How can a nanobody's loops grip a largely helical surface that mixes charged side chains with greasy ones? That is the problem posed by this site on an LpdD-like chaperone-like domain-containing protein from Propionispora. Every structure here is computed, and each outcome reflects a model's assessment of the interface rather than a measurement.

Target: MKTIELTKGSGRTKVTLICDRMGTGLVVRIFNEAEHIGAVAVGEYDHAHERASCSLINRLGHKDDVIALPVAHRIARKTKNPVCVIAGVHLDNITPSEISVLTYGYEKLVDEMLGMLEAGVI

Starting nanobody, numbered sequentially: QVQLVESGGGLVQTGDSLRLSCAASGRTSYLYSMGWFRQAPGKERELVAAIRLLSGITYYADFAKGRFTISRDNAKNMLYLRMSSLKPEDTAVYYCAASVEFPGWSDEDEYDYWGQGTQVTVSS

Backbone model:
């Protein structure tokens, strides 16, 4: 089993995704240099209703659920398997431009990871 | 569950402006993306513009650039499309769509919720 490690951006907006397989499911971490456990989301696919369902744990004072929840939902929907997403991204005094770059970054990393899974890399 | 209701459509003349609104209700706190699509008679539905609700990142179809502006009011759960310099070819039913994820901007099968549409007719 291979670990996928992907990085996007530079400086303050650099973001990393690490994906590991756990049984039929995935454990996915999304973080920057200020890595921490900010939010945890578990996604699963409801085959009967053909949709993903997610549960979220958000730590006090953290807004990483903005990342964890949509990422978990997308991965569960695309893979139709369970996923645990751990998000830990923090920037002091973040600007609107930096939010845009970070958001683009983790969205791209997730879709790159999904492409690698489809191709059988992991 | 999320319900989307469009309003603001109507009959206007070439060169006019119009603002469409979309009210989202229900379990809206989990919405991540919203967008406007349109479908002219006999044509396939196409993206007009889309937005990531929290980051504010937007995307516009080529025909919309410079003429249309997507915006949102997260506190009111409202999505807007300001259309200016309207042309007869903008005549279509306009649909509001929403997703709890980050779909490819024009990938309509990845948008989870859809309104029933509002008609915009632009006369010569």
């Amino acid at each position: 089993m291979k670990t996928i490690e992907l990085t996007k951006g530079s400086g303050r907006t650099k973001v990393t995704l690490i994906c590991d397989r756990m049984g039929t499911g995935l454990v996915v971490r999304i973080f920057n240099e200020a890595e921490h456990i900010g939010a945890v989301a578990v996604g699963e696919y409801d085959h009967a209703h053909e949709r993903a369902s997610c549960s979220l744990i958000n730590r006090l004072g953290h807004k990483d659920d903005v990342i964890a929840l949509p990422v978990a939902h997308r991965i569960a929907r695309k893979t139709k398997n369970p996923v645990c997403v751990i998000a830990g991204v923090h920037l002091d005094n973040i600007t609107p431009s930096e939010i845009s770059v970070l958001t683009y970054g983790y969205e791209k990393l997730v879709d790159e990871m999904l492409g690698m899974l489809e191709a059988g890399v992991i | 569950q999320v319900q989307l209701v469009e309003s603001g459509g109507g009959l206007v003349q070439t060169g006019d402006s119009l603002r469409l609104s979309c009210a989202a209700s229900g379990r809206t706190s989990y919405l991540y993306s919203m967008g406007w699509f349109r479908q002219a008679p006999g044509k396939e539905r196409e993206l007009v513009a889309a937005i990531r609700l929290l980051s504010g990142i937007t995307y516009y179809a080529d025909f919309a650039k410079g003429r249309f502006t997507i915006s949102r009011d997260n506190a009111k759960n409202m999505l807007y499309l300001r259309m200016s310099s309207l042309k007869p070819e903008d005549t279509a039913v306009y649909y509001c769509a929403a997703s709890v994820e980050f779909p490819g901007w024009s990938d309509e099968d990845e948008y989870d919720y859809w309104g029933q549409g509002t008609q915009v007719t632009v006369s010569s």

Each step changes the binder and is compared with the best design so far.

Q: How do Y32L and E110L rate together: helpful, harmful or neutral?

A: Very harmful, the model predicts. Y32 in CDR1 rests on target P70 and hydrogen-bonds to Y106 and E107, while E110 in CDR3 forms salt bridges with target R74, R77 and K78. Leucine can make neither kind of bond, which may explain why no reliable binding pose emerges. Both changes are dropped.

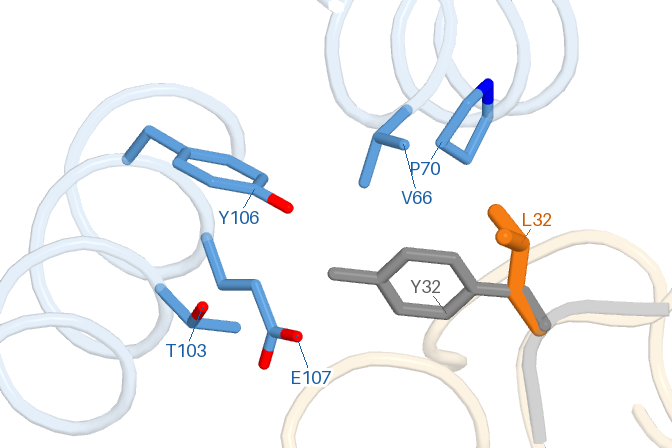
Y32L (old side chain gray, new orange) is overlaid on the earlier pose near target P70, Y106 and E107 (blue). Throughout, dashed lines are the polar contacts of just the one model drawn; the discussion ignores those that don't recur across predictions.

Q: Would E101S with F102L make a stronger or weaker candidate?

A: Much weaker, by prediction, with no dependable pose. In CDR3, E101 pairs with target R74 and R77, and F102 nestles among target P70, V71, R74, E107 and V110. The variant loses both a charge and a broad ring, so either could be responsible.

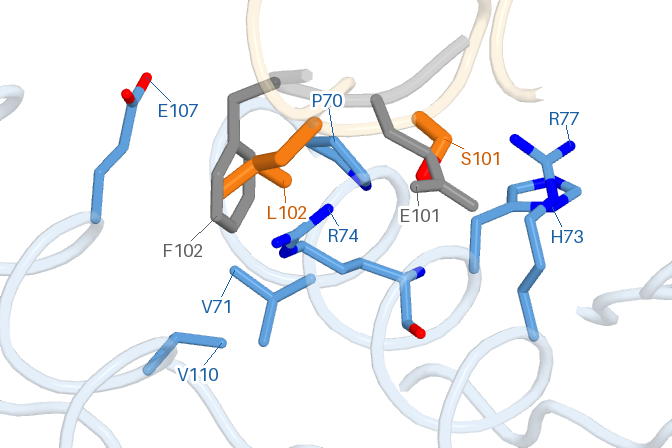
E101S and F102L are shown with target P70, V71, R74, R77 and V110.

Q: How do S29L and I57T affect recognition of the target?

A: Predicted recognition improves, and both are carried forward. Position 29 in CDR1 makes no lasting contact before or after. In CDR2, I57 leans on target S100 and T103, whereas threonine hydrogen-bonds to S100. A hydroxyl plausibly suits this polar spot, though neither change is tested alone.

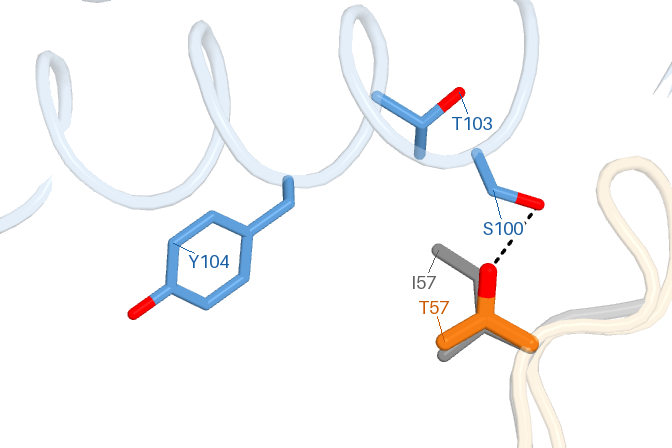
I57T is shown with target S100, T103 and Y104.

Q: Is R52I favourable or unfavourable for binding?

A: Strongly unfavourable in the model. R52 in CDR2 forms a salt bridge with target E107. Isoleucine offers that acid no partner, a likely reason the pose becomes uncertain. Arginine stays.

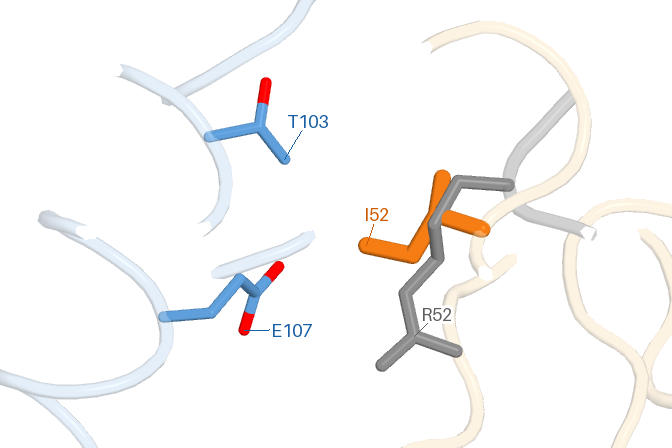
R52I is shown with target T103 and E107.

Q: Do S55T and E101W help, hurt or make no difference?

A: They are predicted to hurt badly, leaving no trustworthy pose. S55 in CDR2 lies against target T103, where threonine adds a methyl group. Tryptophan replaces E101's salt bridges to target R74 and R77 with neutral bulk. That seems the harsher change, but the pairing leaves it unproven.

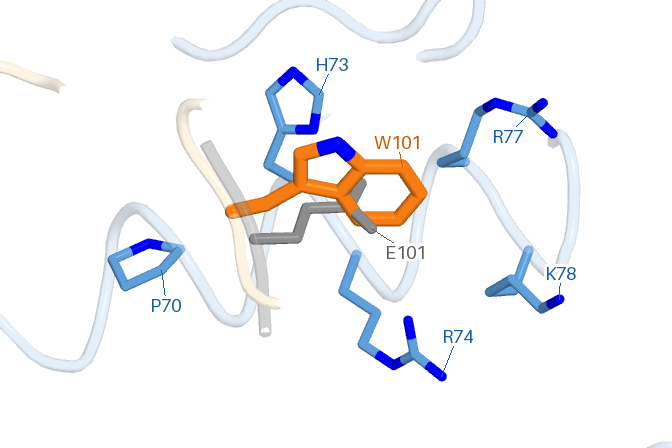
E101W is shown with target H73, R74 and R77.

Q: Would the E101D variant be a stronger or weaker candidate?

A: Stronger, the prediction suggests, and it becomes the best design so far. Aspartate keeps the salt bridges to target R74 and R77 and the hydrogen bonds to H73 and the R74 backbone, and now packs against P70 instead of R77. Binder S55 also gains a backbone hydrogen bond to target S100. The shorter acid may let the loops settle closer.

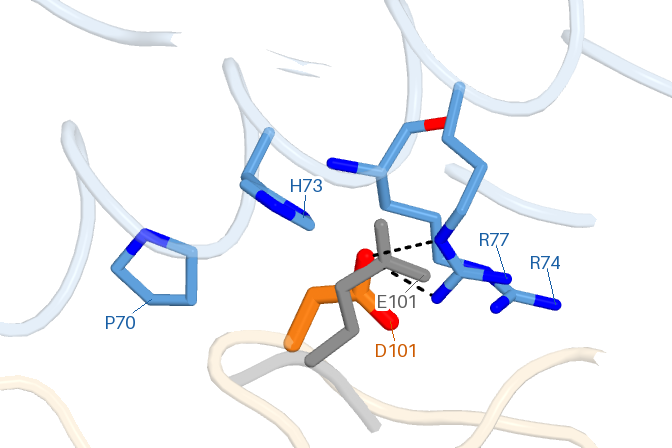
E101D is shown with target P70, H73, R74 and R77.

Q: What happens to recognition with V100I and F102L?

A: Modelled recognition suffers greatly, and the binder has no settled placement. V100 in CDR3 touches target H73, and isoleucine enlarges it. Leucine at 102 may cover the patch around target P70, V71 and V110 less well than a flat ring. The two effects cannot be separated.

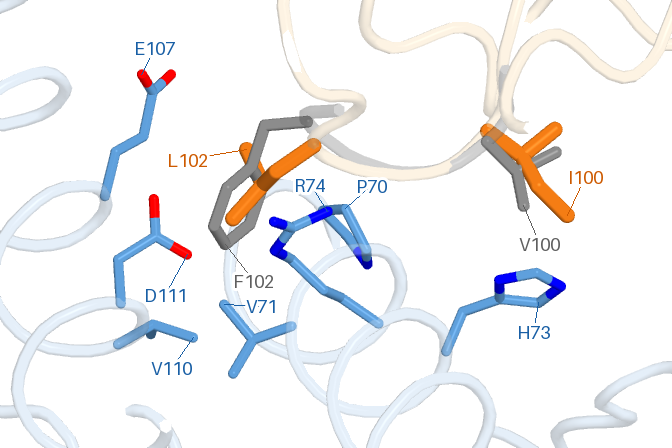
V100I and F102L are shown with target P70, V71, H73 and V110.

Q: Are S99E and F102L favourable or unfavourable?

A: Very unfavourable, as computed, with no credible pose. S99 in CDR3 only grazes target R77, and glutamate could in principle pair with it. Every variant carrying F102L has fared this badly, which casts suspicion on losing the ring, although that change never appears alone.

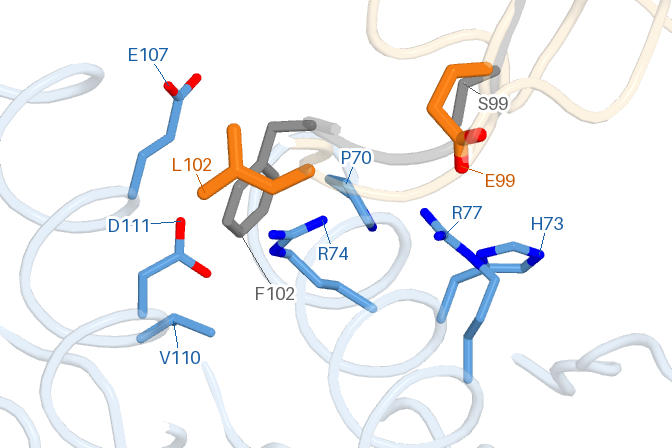
S99E and F102L are overlaid on the earlier pose near target P70, R74, R77 and V110.

Q: How do R52N and D101E rate?

A: They hurt greatly in the prediction, and the pose is unresolved. Asparagine cannot form R52's salt bridge to target E107, and glutamate undoes the earlier gain at 101. Since earlier designs dock well with E101, the lost arginine is the likelier main cause.

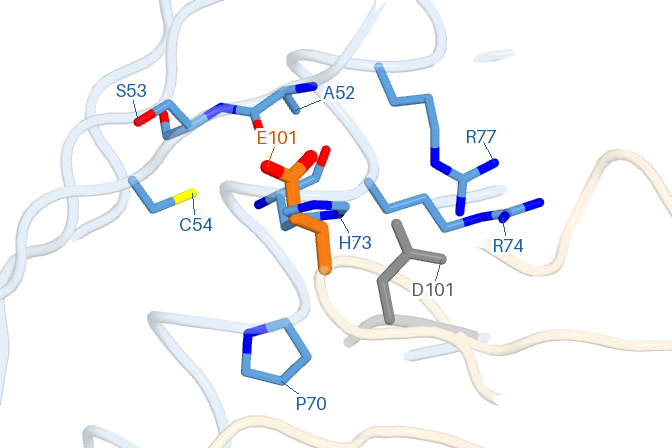
D101E is overlaid on the earlier pose near target H73, R74 and R77.

Q: Would E110Q give a stronger or weaker candidate?

A: A weaker one is predicted. Glutamine still touches target R77 and hydrogen-bonds to R74 and R77, but the salt bridges to R74, R77 and K78 disappear. With shape nearly unchanged, the charge itself appears to matter, so E110 stays.

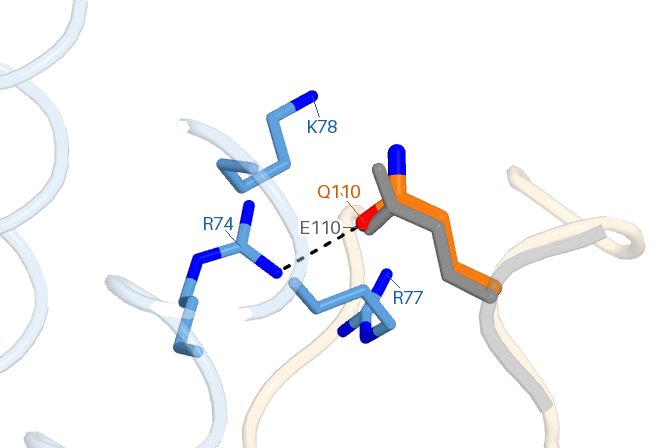
E110Q is shown with target R74, R77 and K78.

Q: How is recognition affected by S99D with D101G?

A: It looks essentially the same in the model, and the pair is not kept. Glycine gives up D101's bonds and only brushes target P70 and H73, but D99 forms a salt bridge with target R77. Binder V100 also reaches target L69, and binder D112 meets target R51 and H73. These new contacts may offset the loss.

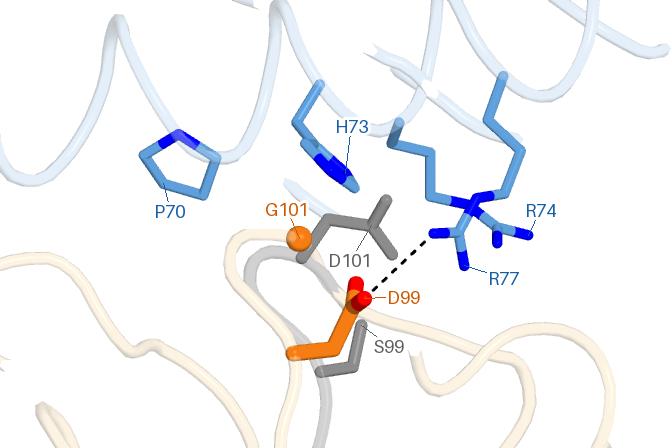
S99D and D101G are shown with target P70, H73, R74 and R77.

Q: Are Y32F and V100I favourable or unfavourable for binding?

A: Strongly unfavourable, by prediction, with no convincing pose. Phenylalanine keeps the ring but lacks the hydroxyl with which Y32 can bond to target Y106 and E107. Isoleucine might also fit poorly beside target H73, and as both changes have fared badly only in pairs, the cause stays open.

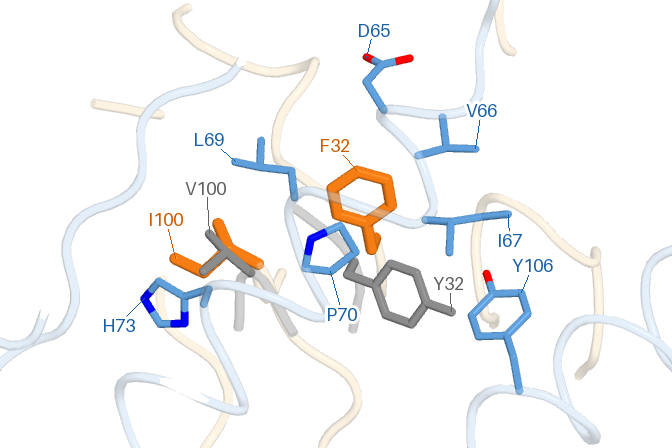
Y32F and V100I are shown with target P70, H73 and Y106.

Q: Does D101L help, hurt or do neither?

A: It is expected to hurt severely, and the model cannot place the binder reliably. Leucine resembles aspartate in shape but cannot hydrogen-bond to target H73 or pair with R74 and R77. Unlike the glycine variant, it adds greasy bulk with no replacement acid nearby, which may explain the difference.

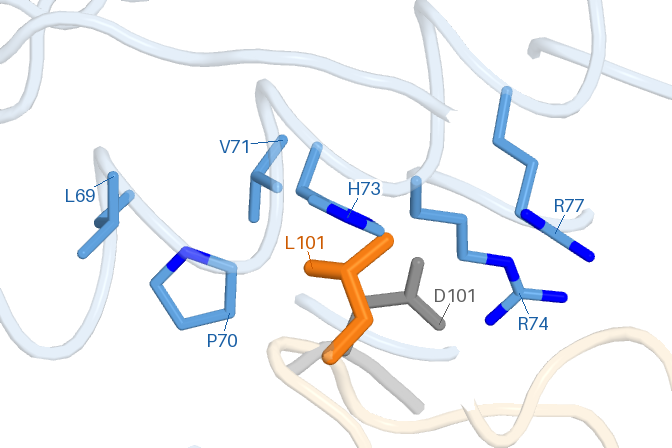
D101L is shown with target H73, R74 and R77.

Q: Would D101H with E110Y be a stronger or weaker candidate?

A: Far weaker, according to the prediction, and without a clear pose. Rings replace both acids facing target R74, R77 and K78, probably leaving that positive cluster without partners.

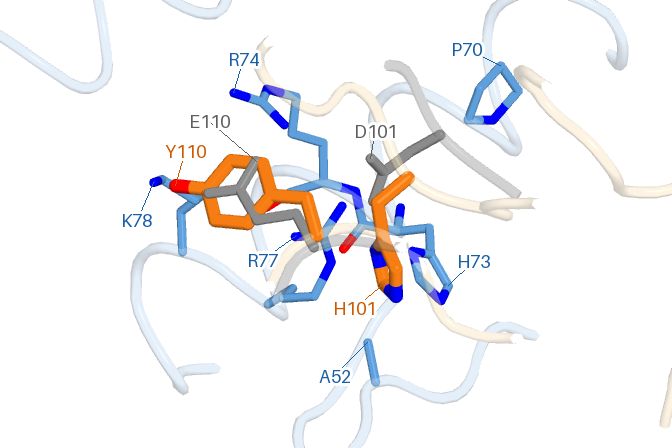
D101H and E110Y are overlaid on the earlier pose near target R74, R77 and K78.

Q: What do V100L and G104D do to recognition?

A: Computed recognition improves, and both are carried forward. Leucine rests on target H73 as valine does, and position 104 in CDR3 only skims target R74 before and after. These contacts do not explain the gain. Better packing or extra negative charge near R74 could contribute.

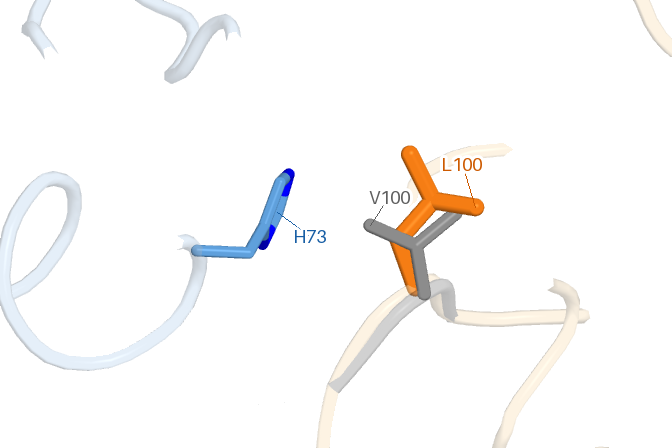
V100L is shown with target H73.

Q: Is R52I with S99T favourable or unfavourable?

A: Unfavourable in the model, so neither is kept. I52 loses the salt bridge and scarcely reaches target E107, while position 99 shifts its slight contact from target R77 to H73. Binder D104 takes over D101's salt bridge to target R74, and binder Y30 and L54 gain contacts with target L56 and I99, respectively. The setback is milder than with R52I earlier, perhaps because of S99T or the changes kept since.

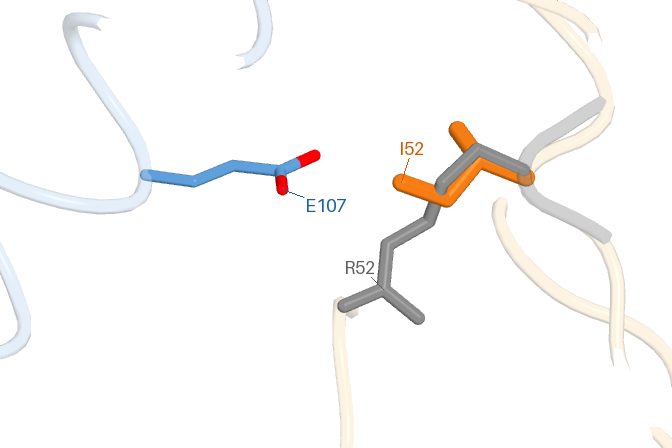
R52I is shown with target E107.

The best design overall comes from step 15 and carries S29L, I57T, V100L, E101D and G104D. Its modelled interface is confident and far better than the starting one.

Final nanobody: QVQLVESGGGLVQTGDSLRLSCAASGRTLYLYSMGWFRQAPGKERELVAAIRLLSGTTYYADFAKGRFTISRDNAKNMLYLRMSSLKPEDTAVYYCAASLDFPDWSDEDEYDYWGQGTQVTVSS

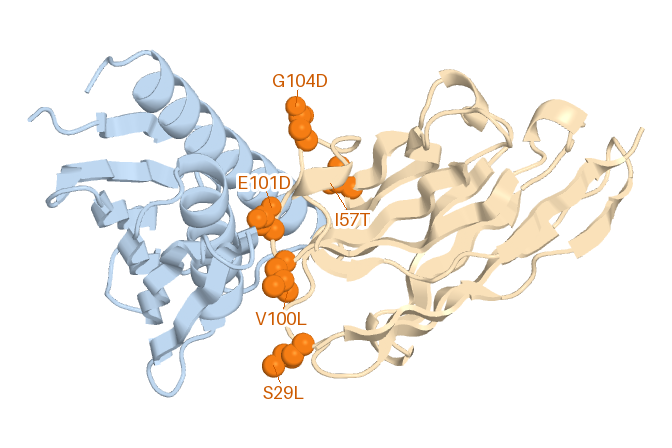
The final complex shows the target in pale blue and the binder in pale orange, with changed side chains as orange spheres.

For this target, the predictions favour acids in CDR3 facing its R74, R77 and K78: glutamate at binder position 110 and aspartate at 101, though an acid at 99 may compensate when 101 is glycine. They also favour binder R52 opposite target E107.

With less certainty, because the evidence comes from paired changes, they favour the binder's F102 ring over target P70, V71 and V110, its Y32 hydroxyl near target Y106 and E107, and leucine at 100 against target H73. Binder Y30, L54 and S55 complete the interface at target L69, V66, S100 and T103. The models argue against neutralising binder R52 or E110 and against bulky uncharged side chains at 101, and they suggest caution with leucine at 102 and isoleucine at 100.